# An antibody Fv against a Rothia YlxR domain-containing protein

The target was a YlxR domain-containing protein from Rothia.

Target sequence: MSDHDLTATSEAFEGPVRTCIGCRARDEQRNLLRIARTPVTSATEQADTPPYQPDTAGTMPGRGAWIHPSEKCVAALQKKNGLARAFKKAVPAAQLQACCEQIRAVIADSTPS

Starting Fv, numbered sequentially along each chain: VH: QVQLQESGPGLVKPSETLSLTCTVSGFSISRASLHWVRQAPGKGLEWLGVIYPGGDTYYNTPFTSRLTISVDTSKNQFSLKLSSVTAADTAVYYCARDFYRLLEHWGQGTLVTVSS VL: EIVLTQSPDFQSVTPKEKVTITCRASQSVSKYLHWYQQKPDQSPKLLIKHASESVSGIPSRFSGSGSGTDFTLTINSLEAEDAATYYCQQDSNNIYTFGQGTKLEIK

Folding the sequences together gives this model.
Amino acid sequence: MSDHDLTATSEAFEGPVRTCIGCRARDEQRNLLRIARTPVTSATEQADTPPYQPDTAGTMPGRGAWIHPSEKCVAALQKKNGLARAFKKAVPAAQLQACCEQIRAVIADSTPS
Amino acid sequence: QVQLQESGPGLVKPSETLSLTCTVSGFSISRASLHWVRQAPGKGLEWLGVIYPGGDTYYNTPFTSRLTISVDTSKNQFSLKLSSVTAADTAVYYCARDFYRLLEHWGQGTLVTVSS
Amino acid sequence: EIVLTQSPDFQSVTPKEKVTITCRASQSVSKYLHWYQQKPDQSPKLLIKHASESVSGIPSRFSGSGSGTDFTLTINSLEAEDAATYYCQQDSNNIYTFGQGTKLEIK
């Protein structure tokens, strides 16, 4: 049984389209927060640098994944370990949790008082 | 807590330059996009322009020759300058921060009257 | 320039009734149409984003629909505190525009 949406036309999207790793919906990249994986190198990075982190400026090298900057999507990412699926690698629970907390920090910086 | 506060002179003479600042706190100014919106008394909202991180600006078409939006990161301030003002520029001026292009947080607004 | 035309300009309404406000764009804005509420002497407040998405802290009686050029804001059971001016706004390109506004008053 197919769960595929019948999809928007090309007129519904104006720029690059990505799939949110939380809710799995397609959306324009401008609505999404990039998550980058940074390769670990002991010579050039501190040992406590998380390998998966938000890239708000879009300047970090390497493969990226994309997520809506919303609690609904972060919770879905954490529950199903959407990082492991997106990066095709085993992702320890601690690294997933650290990434999710950083995404939540981005969301919190935007919340009105 | 995100906070925005407009400031500047409440009265400006015709033909002079209207100059406002928006002082911000609760977020990194280097990651922020800031918009200016105005509202003439009894009228609707009018978008003026935006400045993005890195300094790119976009202005509403009627204002492209008169409007400058800028940022001073050392002061946590965004600025608006509107040259050659007339009585038609009398309005409440708002600054607003976007989050993924949505104007979710607004300053309280400041009235600027253009009069001799 | 994308022009947004709201209808009606003004409406006098009775509490508990359903209210519908429309916004028409001069060209397609996809889903990039948002609704704001402004009460006297206050800053605008975002009500609905991306045509139909809810905003945290906004009562569920507010809903939005539409895409492309035709959009609707609905207040399903009007409360007295909903007396305000309502604006649609688009950001489908780099130049934002607002509709002219719709003022709701309580009868």
């Amino acid at each position: 049984m197919s769960d595929h949406d019948l999809t928007a036309t090309s007129e519904a999207f104006e720029g690059p389209v990505r799939t949110c790793i939380g809710c799995r919906a397609r959306d324009e990249q401008r609505n999404l927060l990039r998550i980058a994986r940074t390769p670990v190198t002991s010579a050039t990075e501190q040992a406590d640098t998380p390998p998966y982190q938000p890239d708000t400026a879009g300047t970090m090298p390497g493969r990226g994944a994309w997520i809506h900057p919303s609690e609904k999507c972060v919770a879905a990412l954490q529950k199903k370990n959407g990082l492991a699926r997106a990066f095709k690698k085993a992702v320890p629970a601690a690294q997933l949790q650290a990434c999710c907390e950083q995404i939540r920090a981005v969301i919190a910086d935007s919340t009105p008082s | 807590q995100v906070q925005l506060q407009e400031s500047g002179p409440g009265l400006v003479k015709p033909s002079e330059t209207l100059s406002l600042t928006c002082t911000v706190s609760g977020f990194s100014i280097s990651r922020a996009s800031l918009h200016w919106v105005r509202q003439a008394p009894g009228k609707g909202l009018e978008w003026l322009g935006v400045i993005y991180p890195g300094g790119d600006t976009y202005y509403n078409t009627p204002f492209t020759s008169r409007l400058t939006i800028s940022v001073d990161t050392s002061k946590n301030q965004f600025s608006l300058k509107l040259s050659s003002v007339t009585a038609a520029d009398t309005a409440v001026y708002y600054c607003a921060r976007d989050f993924y292009r949505l104007l979710e947080h607004w300053g309280q607004g400041t009235l600027v009257t253009v009069s001799s | 320039e994308i022009v947004l035309t709201q209808s009606p300009d003004f409406q006098s309404v009775t509490p508990k009734e359903k209210v519908t406000i429309t916004c028409r764009a001069s060209q397609s804005v996809s889903k990039y149409l948002h609704w704001y509420q402004q009460k006297p002497d206050q800053s605008p407040k975002l009500l609905i984003k991306h045509a139909s998405e809810s905003v945290s802290g906004i009562p569920s009686r507010f809903s939005g629909s539409g895409s492309g050029t035709d959009f609707t804001l609905t207040i399903n059971s009007l409360e007295a505190e909903d007396a305000a001016t309502y604006y649609c706004q688009q950001d489908s390109n780099n130049i934002y525009t607002f509709g002219q506004g719709t003022k709701l008053e309580i009868k």

All structures and binding outcomes described here were computed rather than measured.

## The heavy-chain CDR3 and light-chain CDR3

The first design combined heavy-chain Tyr100→Phe and Glu104→Asn, and tighter binding was computed. Phe100 kept the tyrosine's packing against target Asn31, Leu32, Leu33 and Pro69. Glu104 had only grazed the target, whereas Asn104 hydrogen-bonded to the backbone of target Ser110. Heavy-chain His105 also gained a hydrogen bond to the target's Thr111 backbone, and light-chain Asp91 a salt bridge to target Arg30. Either change could have been responsible, and both were kept in the incumbent, the best design so far.

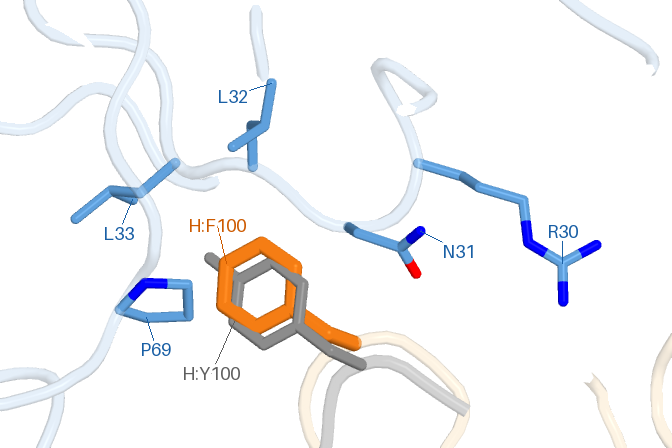
Heavy-chain Tyr100→Phe, with the old side chain gray, the new one orange, and target Arg30, Asn31, Leu32, Leu33 and Pro69 blue. The close-ups each come from a single predicted structure, whose polar contacts are dashed; the text counts only contacts that most of the models share.

When heavy-chain Arg31→Lys and Phe100→Tyr were applied, predicted binding fell steeply. Arg31 had only brushed target Thr56, while Phe100 lay on a largely nonpolar patch. A restored hydroxyl may have been costly to bury there, but no reliable complex emerged to confirm this.

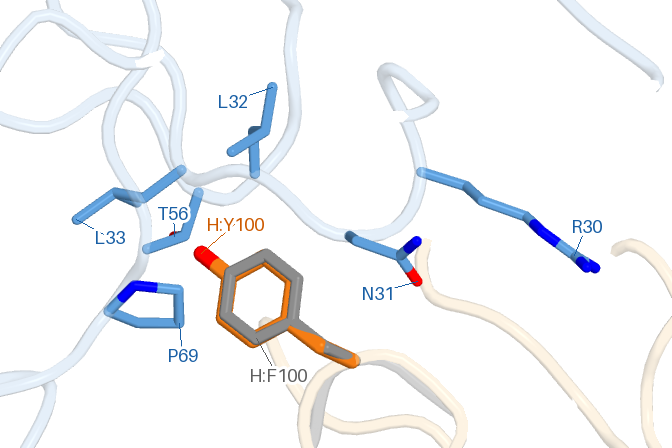
Heavy-chain Phe100→Tyr beside target Asn31, Leu32, Leu33 and Pro69.

With heavy-chain Phe99→Thr and light-chain Asp91→Glu, the Fv was expected to bind far less tightly, and its placement was uncertain. Threonine was probably too small to replace the ring against target Pro69, Val106 and Ser110. Glutamate kept the charge that paired with target Arg30, though its extra length may have misplaced it.

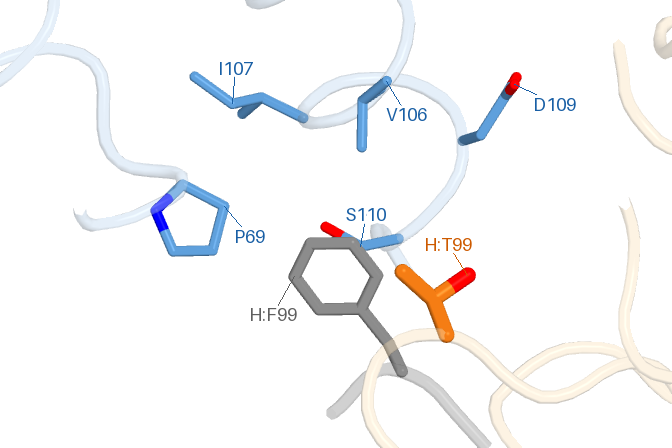
Heavy-chain Phe99→Thr beside target Pro69, Val106 and Ser110.

The design with heavy-chain Phe100→Leu and light-chain Ser92→Leu, set against the incumbent, was a much stronger predicted binder. Leu100 retained target Leu32 and Pro69 but gave up Asn31 and Leu33. Where Ser92 had scarcely reached target Arg30, Leu92 made a backbone hydrogen bond with it and packed against target Glu14. Heavy-chain Pro53 and Asn104 gained contacts with target Ala57 and Pro112, respectively. The smaller residue at position 100 may have let the Fv settle better while the larger one at 92 added contact. Both leucines were carried forward.

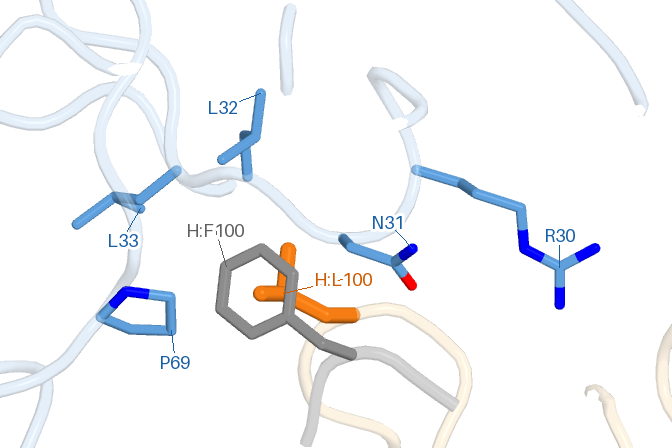
Heavy-chain Phe100→Leu beside target Asn31, Leu32, Leu33 and Pro69.

## The light-chain CDR1 and the heavy-chain loops

For heavy-chain Pro53→Ile with light-chain Tyr32→Lys, the modelled consequence was much worse binding. Tyr32 had hydrogen-bonded to target Glu28 and Asn31 and rested against Glu28 and Arg30. Lysine might have paired with the glutamate, but it made no lasting contact. The Fv sat differently, with Ile53 away from target Ala57 and just grazing Pro16 and Gln29.

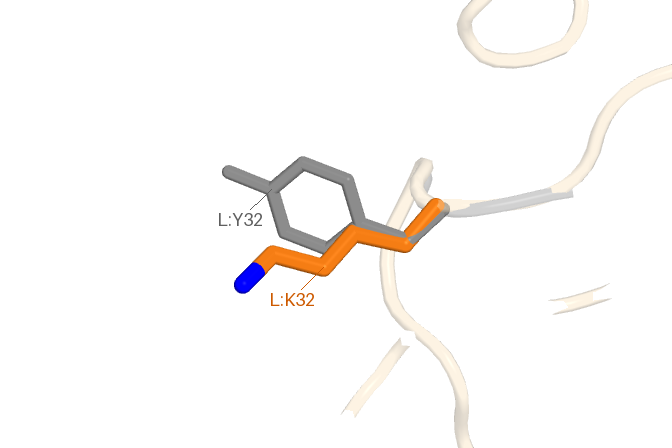
Light-chain Tyr32→Lys, with the earlier binder superimposed on this design's pose and no target residue near enough to draw.

Heavy-chain Arg97→Lys came with light-chain Tyr32→Glu, and predicted affinity worsened greatly. Arg97 had held target Asp109 through both a salt bridge and a hydrogen bond to its backbone, a double role harder for lysine to fill. Glu32 would have brought a like charge near target Glu28. Without a dependable structure, both explanations remained inferences.

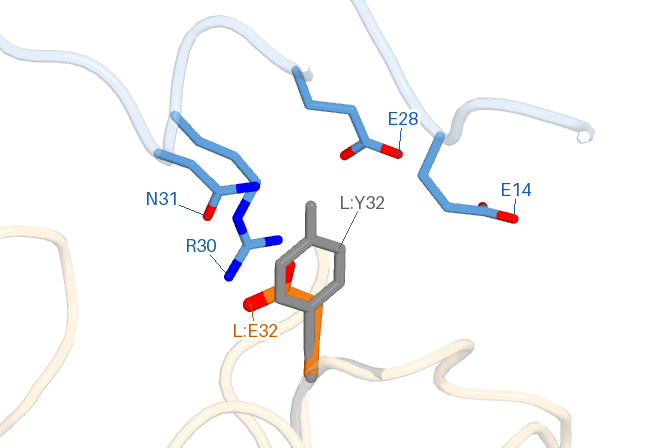
Light-chain Tyr32→Glu, overlaid on the incumbent's pose beside target Glu28, Arg30 and Asn31.

Far weaker binding was computed for heavy-chain Phe99→Asn with light-chain Tyr32→Trp, and the Fv found no convincing position. Asparagine probably suited nonpolar target Pro69 and Val106 poorly. Tryptophan remained aromatic, but it was bulkier and had no hydroxyl to offer target Glu28 and Asn31.

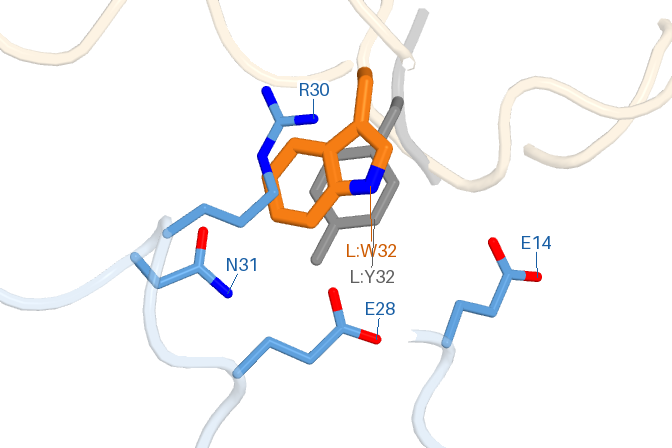
Light-chain Tyr32→Trp beside target Glu14, Glu28, Arg30 and Asn31.

When heavy-chain Arg97→Gly and Asn104→Arg were introduced, predicted binding dropped sharply, leaving no trustworthy complex. Both original residues had bonded to the backbone near the target's C-terminus, at Asp109 and Ser110. Glycine had no side chain for this purpose, and arginine was probably too long to stand in for asparagine.

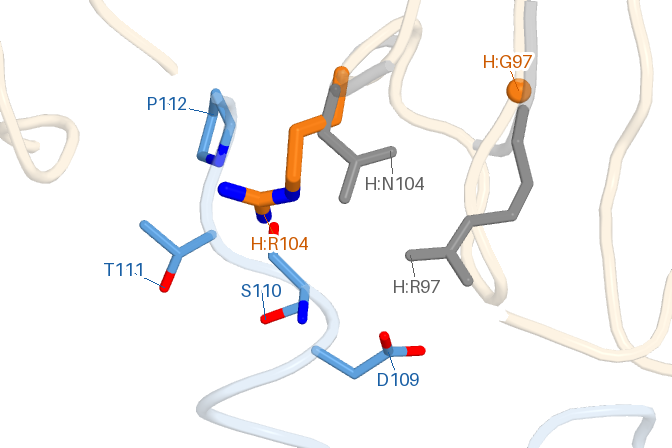
Heavy-chain Arg97→Gly and Asn104→Arg, overlaid on the incumbent's pose beside target Asp109 through Pro112.

With heavy-chain Phe99→Gln and Leu100→Val, the Fv was expected to bind much less tightly. The original pair had shared target Pro69 and extended to Val106 and Leu32. The new contacts could not be assigned, but a polar amide and a shorter side chain plausibly covered this hydrophobic surface less well.

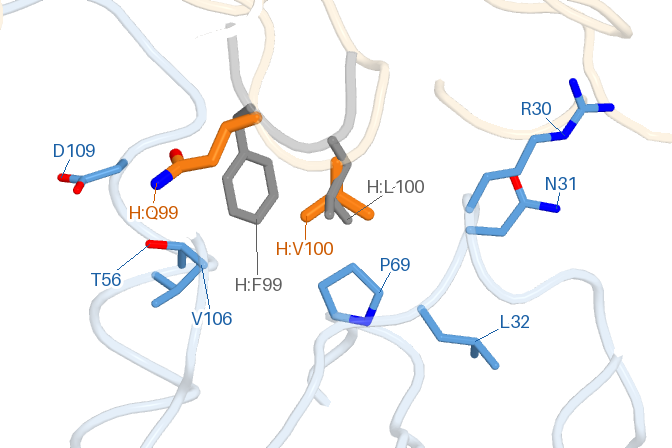
Heavy-chain Phe99→Gln and Leu100→Val beside target Leu32, Pro69 and Val106.

The design with heavy-chain Gly26→Val and light-chain Tyr32→Glu was a far weaker predicted binder than the incumbent, with no settled orientation. Gly26 had only skimmed target Asp109, although valine could have strained its loop. Replacing the tyrosine with an acid beside target Glu28 seemed the likelier cause.

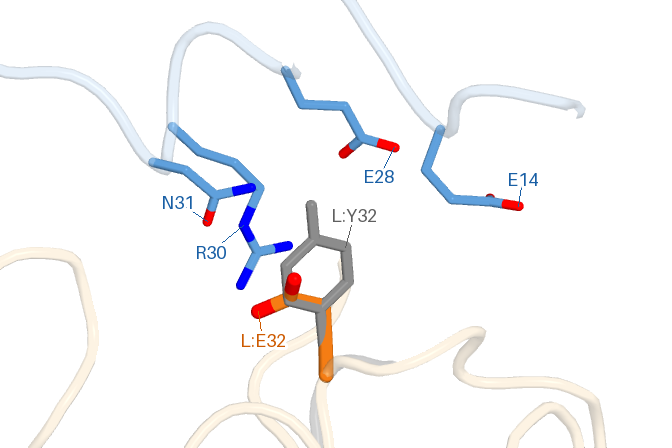
Light-chain Tyr32→Glu, superimposed on the incumbent's pose near target Glu14, Glu28, Arg30 and Asn31.

## The target's C-terminal tail and the surface around its Arg30

For heavy-chain His105→Val with light-chain Lys31→Phe, modelled binding worsened greatly, and the complex was poorly defined. His105 had lain against target Ser110 and bonded to the Thr111 backbone, a bond that valine's side chain could not supply. Lys31 had only marginal contact with target Asp27 and Asn31, but phenylalanine may have been ill suited to that polar edge.

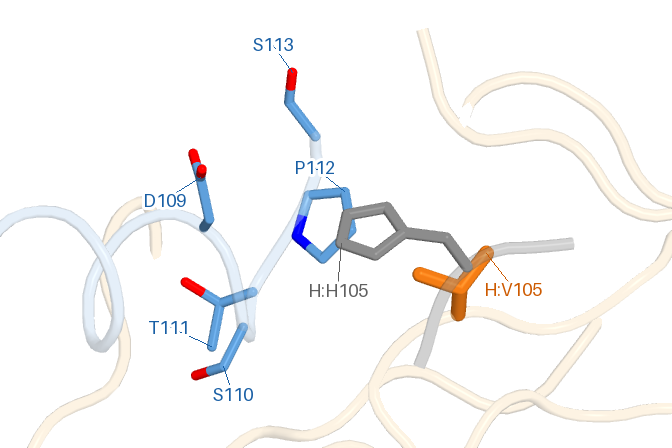
Heavy-chain His105→Val beside target Asp109 through Ser113.

Heavy-chain Arg97→Lys was paired with light-chain Tyr32→Phe, and predicted affinity was far lower. Although the charge and the ring both survived, no credible complex did. This suggested that the guanidinium group at target Asp109, the hydroxyl near target Glu28 and Asn31, or both were needed.

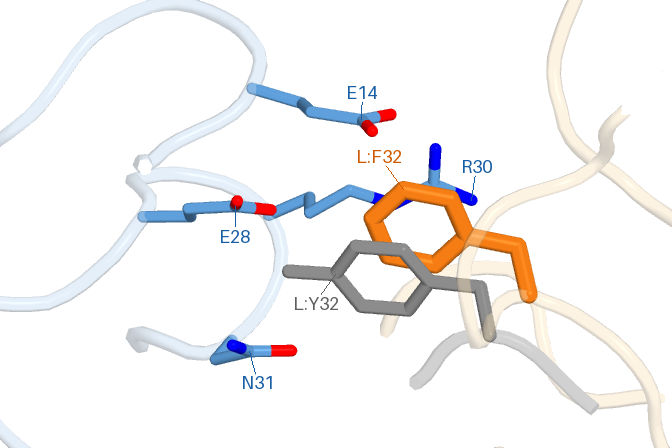
Light-chain Tyr32→Phe beside target Glu28, Arg30 and Asn31.

Much weaker binding was computed for heavy-chain Phe99→Thr with Arg101→Gln, without a reliable placement. Glutamine removed a positive charge close to target Arg30, but Arg101 had also packed against that residue. Any electrostatic relief was apparently outweighed by losing this packing or the ring on target Pro69 and Val106.

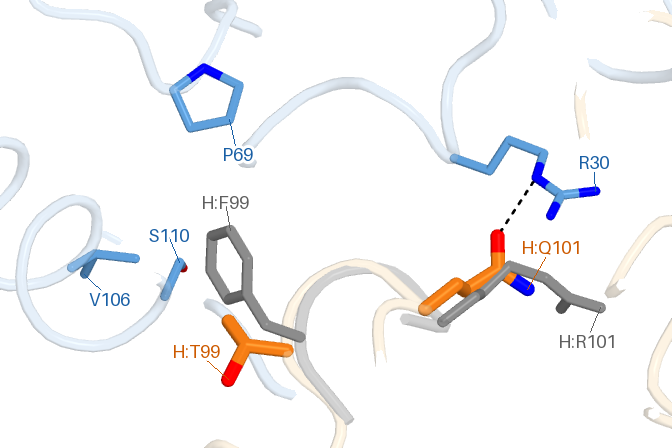
Heavy-chain Phe99→Thr and Arg101→Gln beside target Arg30, Pro69, Val106 and Ser110.

When heavy-chain Arg31→Lys and Asn104→Gln were applied, predicted binding went down. Lys31 preserved the arginine's contact with target Ala57. Gln104 still touched target Pro112 but lost the hydrogen bond to the Ser110 backbone, suggesting that one extra methylene put the amide out of position.

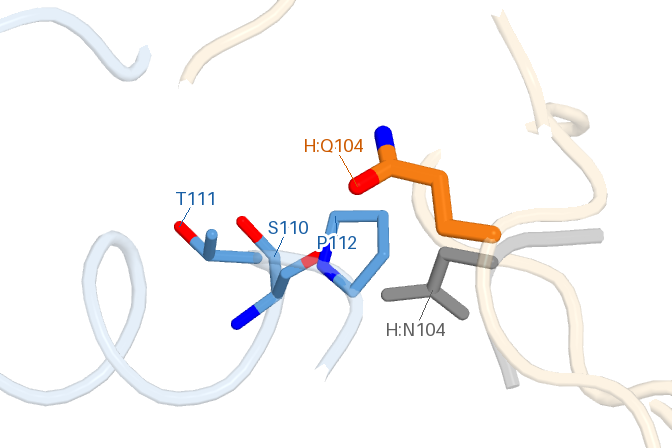
Heavy-chain Asn104→Gln beside target Ser110, Thr111 and Pro112.

With light-chain Tyr32→Trp and His50→Thr, the Fv was expected to bind far less tightly, and its contacts were unresolved. His50 had hardly met target Asn31, so suspicion fell mainly on the tryptophan, which probably could not reproduce tyrosine's fit among target Glu28, Arg30 and Asn31.

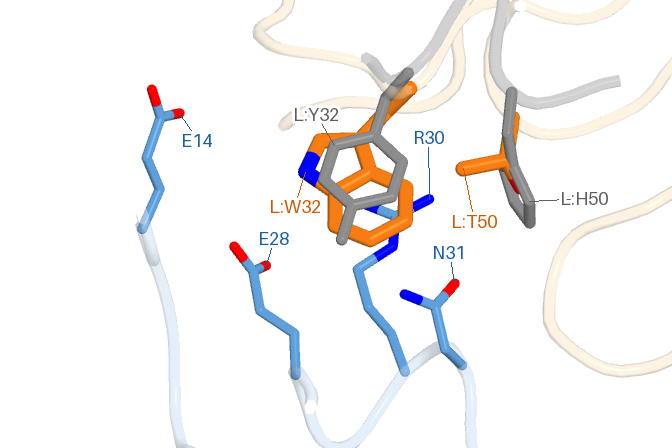
Light-chain Tyr32→Trp and His50→Thr beside target Glu28, Arg30 and Asn31.

## Around target Leu32 and Ala57

The design with heavy-chain Leu100→Phe and Asn104→Gln was a much weaker predicted binder than the incumbent. Phe100 regained target Asn31 and Leu33, but Gln104 lost the hydrogen bond and merely brushed target Ser110 and Pro112. Heavy-chain Pro53 came away from target Ala57, and light-chain Val55 from target Pro112. Broader contact at one position may have cost fit elsewhere.

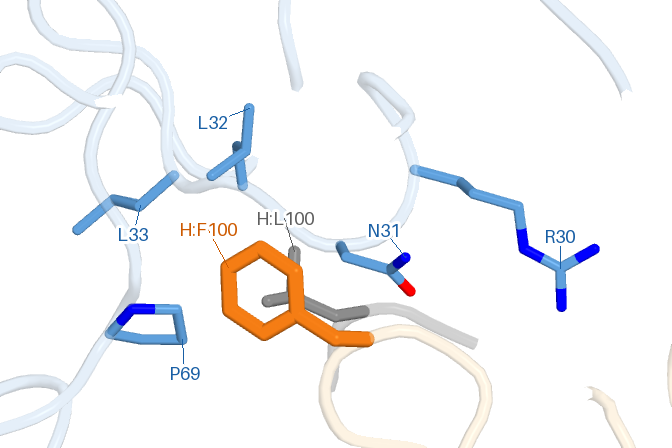
Heavy-chain Leu100→Phe beside target Asn31, Leu32, Leu33 and Pro69.

For heavy-chain Arg31→Lys with light-chain Asp91→Pro, the modelled consequence was far worse binding, with no clear bound arrangement. Lys31 had kept its contact with target Ala57 in an earlier design, making proline the likelier cause. It removed the charge that paired with target Arg30 and may have distorted the backbone that bonded to it.

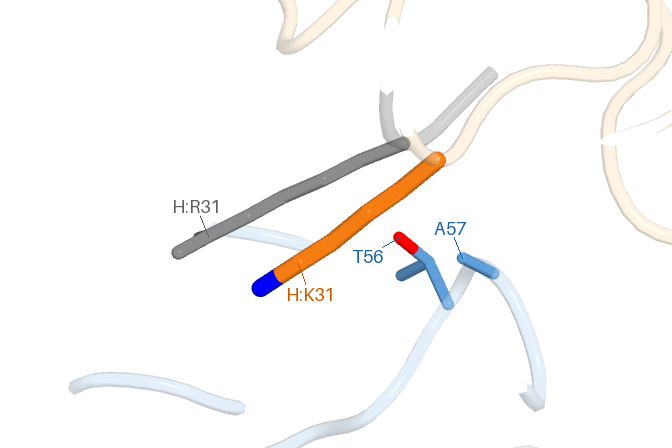
Heavy-chain Arg31→Lys, overlaid on the incumbent's pose beside target Thr56 and Ala57.

Heavy-chain Pro53→Ala accompanied Leu100→Phe, and predicted affinity worsened greatly. Ala53 still met target Ala57, and Phe100 again added target Asn31 and Leu33. Heavy-chain His105 gained target Pro112, while heavy-chain Arg101 lost its packing against target Arg30. These contacts did not readily explain so large a decline.

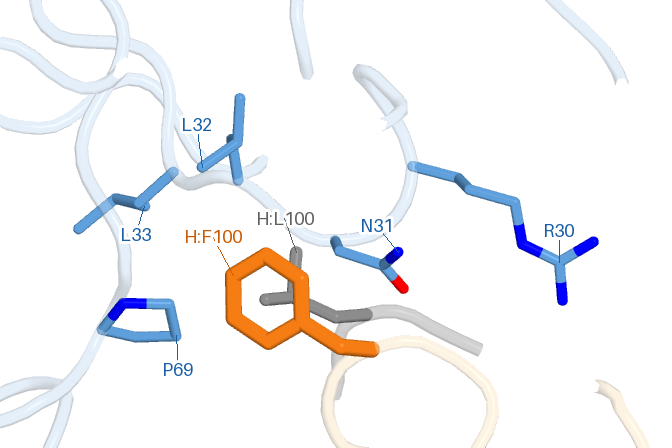
Heavy-chain Leu100→Phe near target Arg30, Asn31, Leu32, Leu33 and Pro69.

## The whole interface

The best design overall was the fourth, which differed from the start by heavy-chain Tyr100→Leu and Glu104→Asn and light-chain Ser92→Leu. It was predicted to bind far better than the start, with moderate confidence in its modelled interface.

Its sequence: VH: QVQLQESGPGLVKPSETLSLTCTVSGFSISRASLHWVRQAPGKGLEWLGVIYPGGDTYYNTPFTSRLTISVDTSKNQFSLKLSSVTAADTAVYYCARDFLRLLNHWGQGTLVTVSS VL: EIVLTQSPDFQSVTPKEKVTITCRASQSVSKYLHWYQQKPDQSPKLLIKHASESVSGIPSRFSGSGSGTDFTLTINSLEAEDAATYYCQQDLNNIYTFGQGTKLEIK

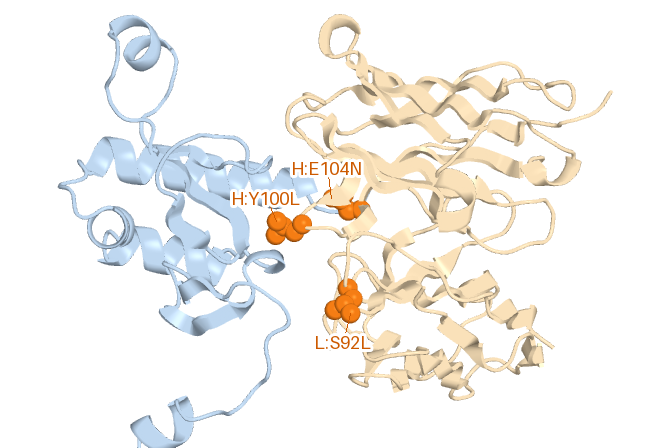
The whole final complex, with the target pale blue, the binder pale orange and the side chains that differ from the start as orange spheres.

The predictions favored nonpolar cover for target Leu32, Pro69 and Val106, supplied by an aromatic ring at heavy-chain 99 and a leucine at 100. Along target Asp109 to Pro112, they favored hydrogen-bonding side chains of suitable reach: heavy-chain Arg97, Asn104 and His105. Around target Arg30, they favored the ring and hydroxyl of light-chain Tyr32 and the short acid of light-chain Asp91, with light-chain Leu92 extending to target Glu14.

They disfavored designs with polar residues at heavy-chain 99, rings or valine in place of heavy-chain Leu100, longer side chains at heavy-chain 104, or any tested replacement of heavy-chain Arg97 or light-chain Tyr32 and Asp91, even a conservative one. Because the changes came in pairs, each single-position preference remained an inference.